Side chain edits in a minibinder for dihydroorotate dehydrogenase

The target is a Rhodobacterales protein annotated as dihydroorotate dehydrogenase, and the sequence here may be one domain of it. Its site centers on a short helix bearing proline and isoleucine side chains, with acidic residues alongside.

Target sequence: MIIYKILRADEWAYLRDNGKSKGAPIDIEDGYIHFSTAETIVETANKYFKNEDDLMLLAFNDADFGKNLIYEKSRGNQLFPHLYEELNLDDALWIKPLPSKGNSHVFPKDLQ

Starting minibinder, 79 residues: MSEEEREREEARKAHEKAKDLVIFFSRPNDPFLRRAAAILTALIALLASGSDEGLMEGYPKLKKVFAVLKEYLRENKPQ

Modelled complex:
Amino acid sequence: MIIYKILRADEWAYLRDNGKSKGAPIDIEDGYIHFSTAETIVETANKYFKNEDDLMLLAFNDADFGKNLIYEKSRGNQLFPHLYEELNLDDALWIKPLPSKGNSHVFPKDLQ
Amino acid sequence: MSEEEREREEARKAHEKAKDLVIFFSRPNDPFLRRAAAILTALIALLASGSDEGLMEGYPKLKKVFAVLKEYLRENKPQ
Repeated sequence: MIIYKILRADEWAYLRDNGKSKGAPIDIEDGYIHFSTAETIVETANKYFKNEDDLMLLAFNDADFGKNLIYEKSRGNQLFPHLYEELNLDDALWIKPLPSKGNSHVFPKDLQ
Repeated sequence: MSEEEREREEARKAHEKAKDLVIFFSRPNDPFLRRAAAILTALIALLASGSDEGLMEGYPKLKKVFAVLKEYLRENKPQ
């Protein structure tokens, strides 16, 4: 299954420059990296990134993480992918800007 | 494991976590995060000494900063 991470400009710059990252500040605080699915990413963007520009959207294959990726109940009693290891840039399937538009963001069409 | 050994290991983990967080808190548009970065930087230095004073004074303060920071980050306050 394809899973997604939204990164702010400085979070993306860190991952790009170092090749690996412990995630965003909330990920570091919680001790695991938060991901979204195609079903949850739009709500995540609207809830946590409203009116933010300079975002990057990264796609990953959940199979590439093995046992360190665990689906756990979180917001709305839904299962969300949580990664209990560092994020590696080389695992990204693709990396695209996530531009803002009105009260939302413009997502790539074929989110799986 | 003794209580002292366990507490020192938790302080070491907290020290590393503080260093990881401070990387992202220097943004000029968020005075709360800038203040948090200043406090974390001071506590990072105190814990780096390895002294009993660093452990006794620095680690409890660092835990308090983490609790406040977790609340702030979960509320997703705009920058």

The binder's first and third helices cover the target's hydrophobic Pro25, Ile26 and Ile28 and reach its acidic Glu29 and Asp30. All structures and outcomes here are computed, and none has been checked by experiment. Each mutant is compared with the parent sequence, meaning the best design up to that point.

1. Q: What happens when binder Lys17 and Leu73 both change to Met? A: The pair is expected to hurt badly. In the parent sequence, Lys17 lies against target Ile28 and holds Glu29 through a salt bridge and a backbone hydrogen bond, while Leu73 covers target Pro25 and Ile26. The mutant cannot be placed reliably. Losing the charge is a plausible cause, though this pair alone cannot assign blame.

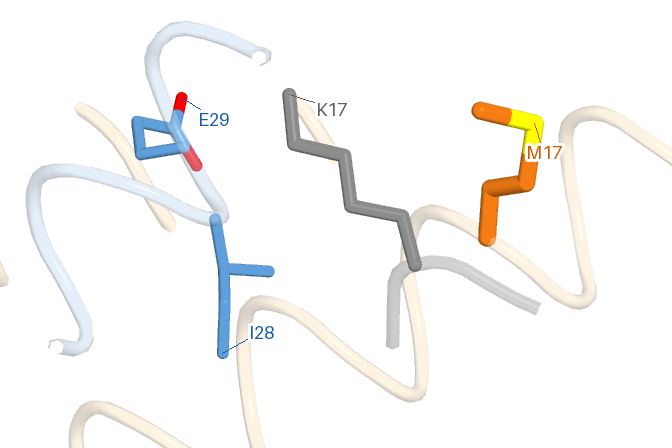
Lys17 to Met is overlaid on the parent's pose near target Ile28 and Glu29, with the old side chain gray, the new one orange and target residues blue. Throughout, dashed lines are the polar contacts of just the one model drawn; a bond that most other predictions lack is treated as absent in the text.

2. Q: How does Leu21 to Phe fare in the binder's first helix? A: This mutant is less likely to bind, by the model. Leu21 rests on target Pro25 and Ile28, and with Phe the binder's position becomes uncertain. The ring may be too bulky for that space.

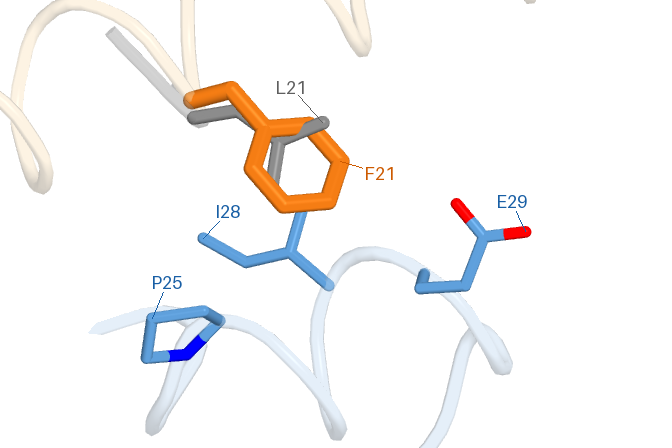
Leu21 to Phe is shown with target Pro25, Ile28 and Glu29.

3. Q: What about binder Leu21 to Ile? A: It is predicted to be very harmful. No dependable arrangement replaces leucine's fit against target Pro25 and Ile28. Ile is the same size but branches closer to the backbone, which suggests that shape matters here.

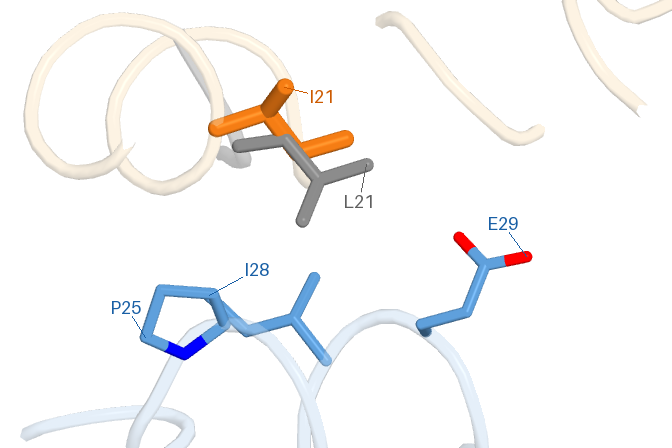
Leu21 to Ile is overlaid on the parent's pose beside target Pro25, Ile28 and Glu29.

4. Q: What does binder Lys17 to Glu do? A: By the model, binding becomes far less likely. An acid replaces the salt bridge partner of target Glu29, and the complex is no longer well defined. Both Met and Glu remove the positive charge, so that charge probably matters.

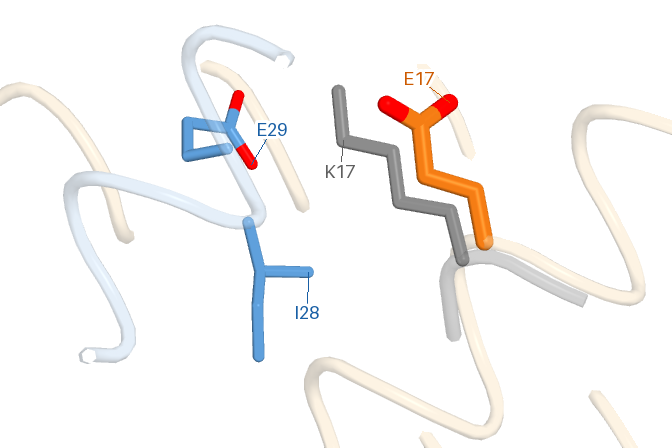
Lys17 to Glu is overlaid on the parent's pose beside target Ile28 and Glu29.

5. Q: How does binder Leu73 to Met fare alone? A: It is predicted to be harmless but no improvement, so the parent sequence stays. Met still covers target Pro25 and Ile26 and also reaches Glu29, while binder Arg74 loses its salt bridge to target Asp30. This points to Lys17 to Met as the damaging edit in the first mutant.

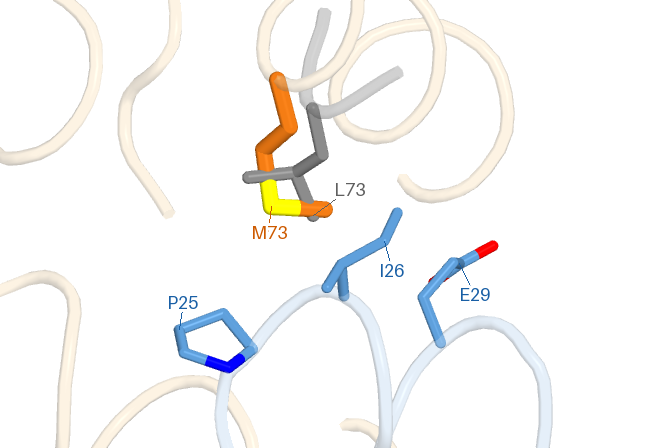
Leu73 to Met is shown with target Pro25, Ile26 and Glu29.

6. Q: What follows from Pro78 to Gly in the binder's tail? A: This edit is expected to help greatly, and it joins the parent sequence. Pro78 has no consistent contact, whereas Gly grazes target Tyr48 and Phe49, and binder Gln79 settles against Phe49. A more flexible backbone may let the tail reach this aromatic patch. The gain comes even though binder Lys77 approaches the like charge of target Arg8 and binder Arg27 loses its bridge to target Asp10.

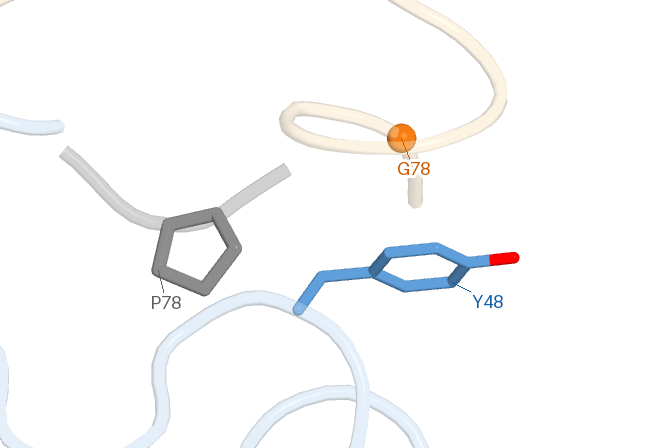
Pro78 to Gly is shown near target Tyr48, with the old binder overlaid on the new pose.

7. Q: What if binder Leu73 to Val is combined with Lys77 to Ile? A: Together they are predicted to be very harmful. In the parent sequence, Leu73 meets target Pro25, Ile26 and Glu29, and Lys77 sits near target Arg8. The mutant has no trustworthy placement. Val may be too short to reach what Leu and Met cover, but neither edit is tested alone.

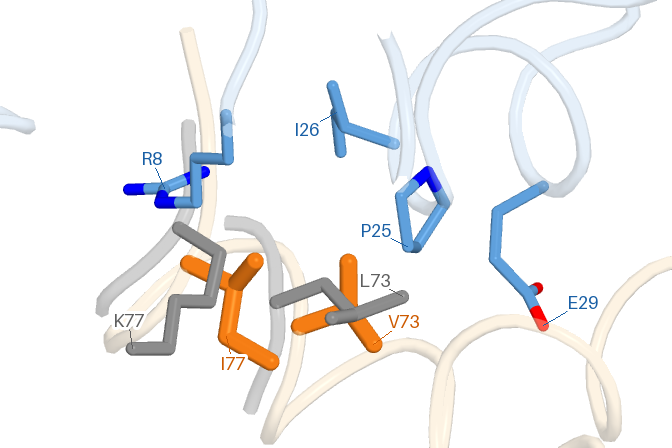
Leu73 to Val and Lys77 to Ile are shown with target Arg8, Pro25, Ile26 and Glu29.

8. Q: What if binder Phe25 to Leu is combined with Lys77 to Tyr? A: The mutant is more likely to bind, by the model, and both edits carry forward. Leu keeps the contact with target Pro25, while Tyr lies against target Arg8, where Lys offered a like charge. Binder Arg27 also regains its bridge to target Asp10. Trading repulsion for packing may explain the gain, although the credit cannot be divided between the edits.

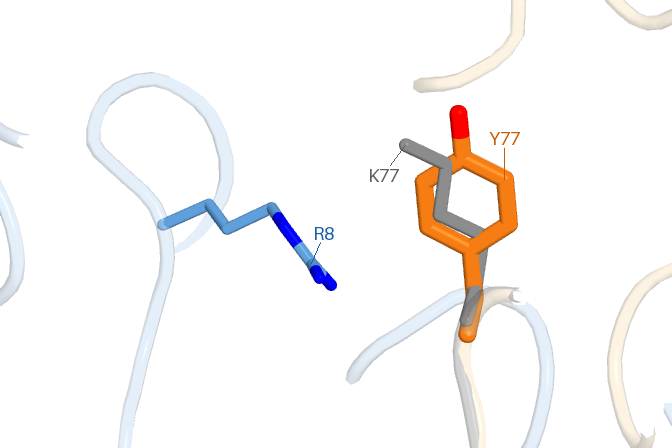
Lys77 to Tyr is shown with target Arg8.

9. Q: What does Leu47 to Gly do in the binder's second helix? A: It is expected neither to help nor to hurt, and is not kept. Neither residue makes lasting contact with the target, which probably explains the indifference.

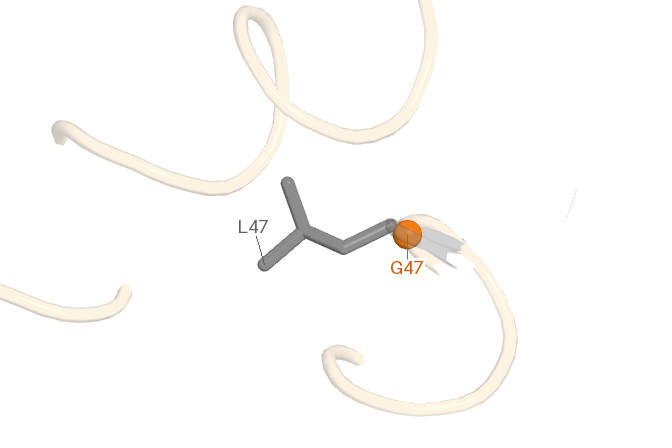
Leu47 to Gly is shown, with no target residue close enough to draw.

10. Q: How does Asn76 to Lys fare in the binder's third helix? A: Binding is about as likely as before, by the model, and the parent sequence stands. Both side chains only brush target Tyr48, so the added charge seems to find no partner.

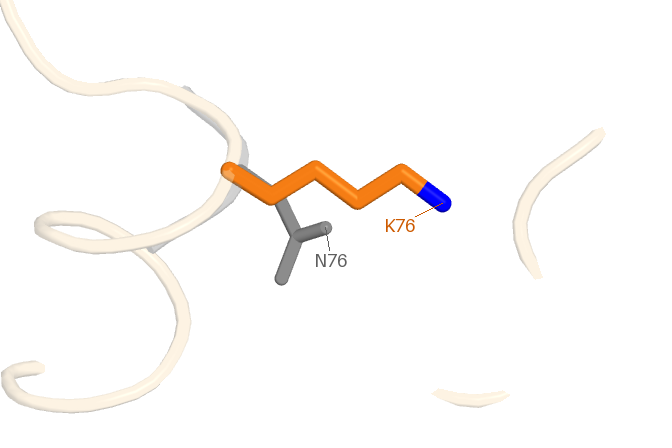
Asn76 to Lys is shown, with no target residue near enough to include.

11. Q: What happens with binder Leu21 to Glu? A: It is expected to hurt severely. The parent's packing on target Pro25 and Ile28 gives way to an uncertain placement. Burying a charge is generally costly, and together with Phe and Ile, this suggests a need for both leucine's shape and its nonpolar character.

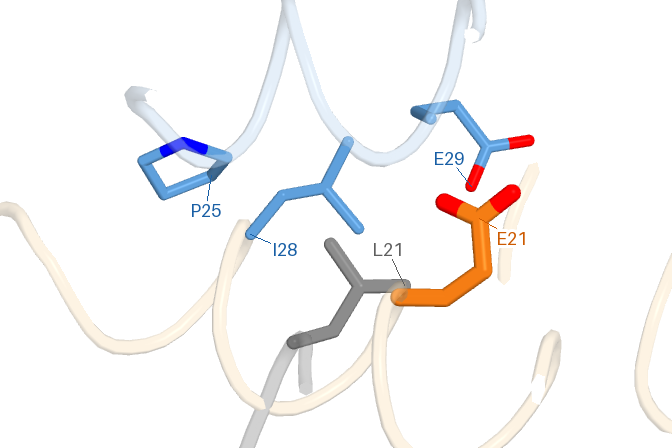
Leu21 to Glu is overlaid on the parent's pose beside target Pro25, Ile28 and Glu29.

12. Q: What comes of Phe24 to Tyr in the binder's first helix? A: The mutant is far less likely to bind, by the model. Phe24 nestles among target Asp10, Glu11, Tyr14, Pro25 and Ile28. Tyr gains a hydrogen bond to target Ser21 but loses Asp10 and Glu11. The hydroxyl may be hard to accommodate in this snug site.

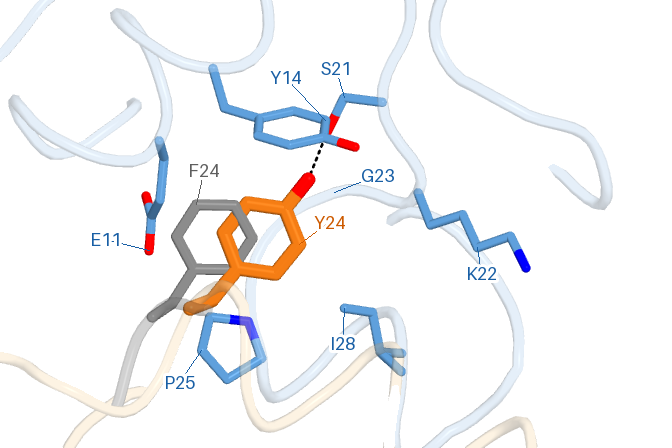
Phe24 to Tyr is shown among target residues including Glu11, Tyr14, Ser21, Pro25 and Ile28.

13. Q: What about Pro28 to Ser, in the loop after the binder's first helix? A: It is predicted to be helpful and enters the parent sequence. Neither residue steadily touches the target. Elsewhere, binder Leu73 picks up target Glu29, while binder Arg27 leaves the like charge of target Arg8 and loses its bridges to Asp10 and Glu11. These mixed changes do not clearly explain the gain.

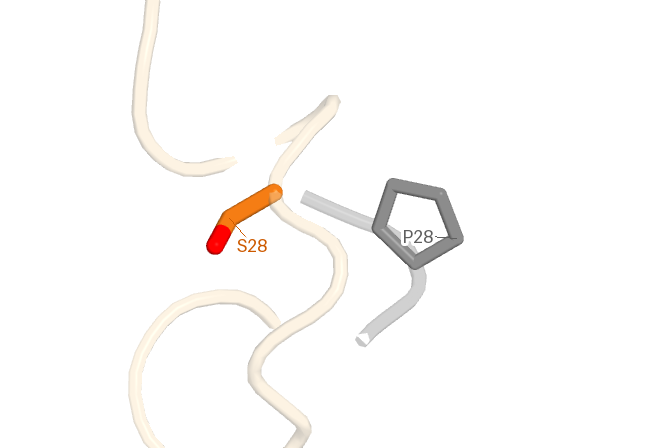
Pro28 to Ser is shown with the old binder overlaid on the new pose and no target residue close enough to draw.

14. Q: How does Lys70 to Met fare in the binder's third helix? A: This edit is expected to hurt. Lys70 leans on target Glu29, and Met touches both Glu29 and Asp30. Despite that wider contact, a positive side chain probably suits this acidic edge better.

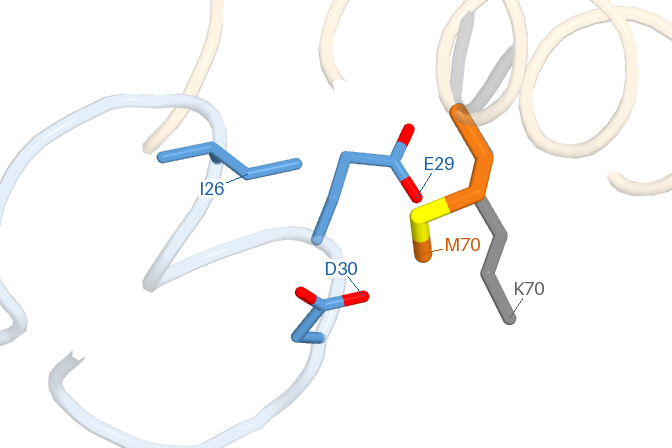
Lys70 to Met is shown with target Ile26, Glu29 and Asp30.

15. Q: What if binder Phe24 to Tyr comes with Arg74 to Lys? A: The combination is predicted to be harmful. Tyr keeps the contacts of Phe this time. However, Arg74 lies on target Ile26 and bridges to Asp30, whereas Lys only skims Ile26 and Tyr48. Either the lost bridge or the added hydroxyl could be responsible.

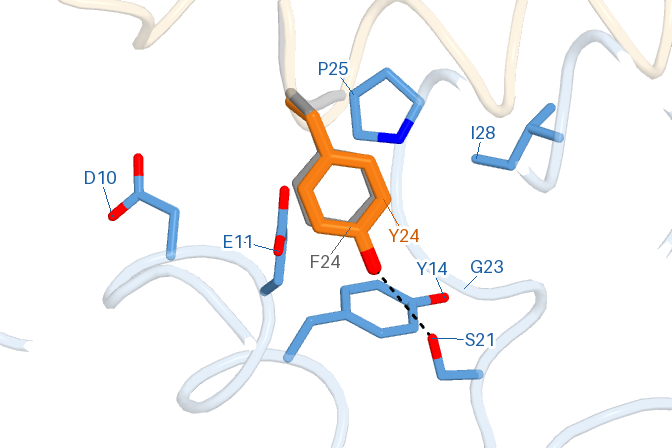
Phe24 to Tyr is shown among target residues including Asp10, Glu11, Tyr14, Pro25 and Ile28.

16. Q: What does Asp20 to Lys do in the binder's first helix? A: By the model, it makes binding less likely. Lys still touches target Lys22 and Ile28, but the salt bridge to Lys22 is gone. Replacing an opposite charge with a like one is the probable cost.

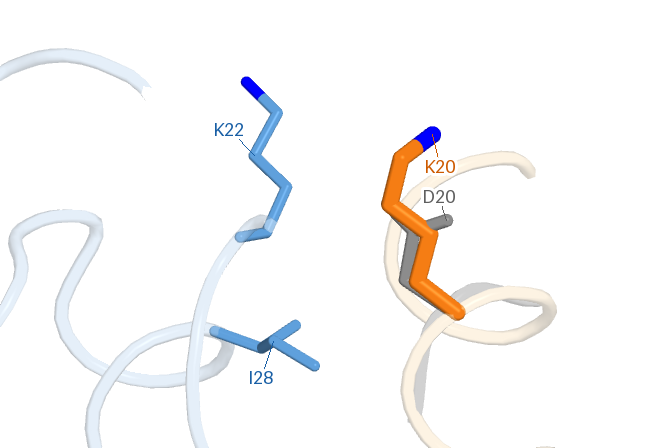
Asp20 to Lys is shown with target Lys22 and Ile28.

The best design overall is mutant 13, which carries Phe25 to Leu, Pro28 to Ser, Lys77 to Tyr and Pro78 to Gly. By the model, it is far more likely to bind than the start, and its interface is predicted with confidence.

Final sequence: MSEEEREREEARKAHEKAKDLVIFLSRSNDPFLRRAAAILTALIALLASGSDEGLMEGYPKLKKVFAVLKEYLRENYGQ

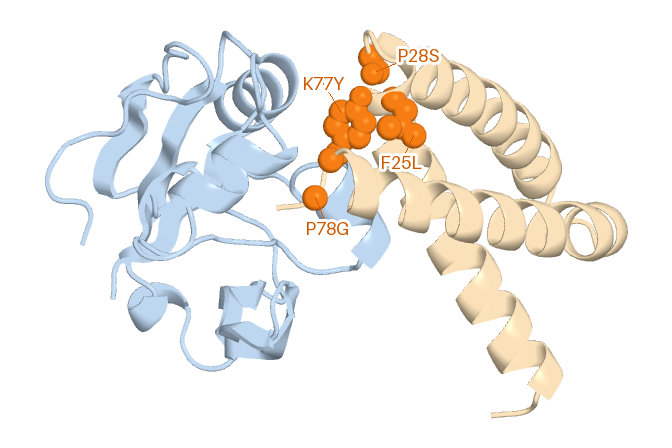
The final complex shows the target in pale blue and the binder in pale orange, with side chains that differ from the start as orange spheres.

Against this target, the predictions favor a closely fitted hydrophobic center. Binder Leu21 and Phe24 cover target Pro25 and Ile28, and Leu or Met at binder position 73 covers target Pro25 and Ile26. Around that center they favor complementary charges: binder Lys17 and Lys70 by target Glu29, binder Asp20 by target Lys22, and probably binder Arg74 by target Asp30.

In the binder's loops they favor Gly78, with the tail reaching target Phe49, along with Ser28 and possibly Tyr77 against target Arg8. They argue against Phe, Ile or Glu at binder position 21, a hydroxyl on Phe24, removing the positive charge at 17 or 70, and reversing the charge at 20.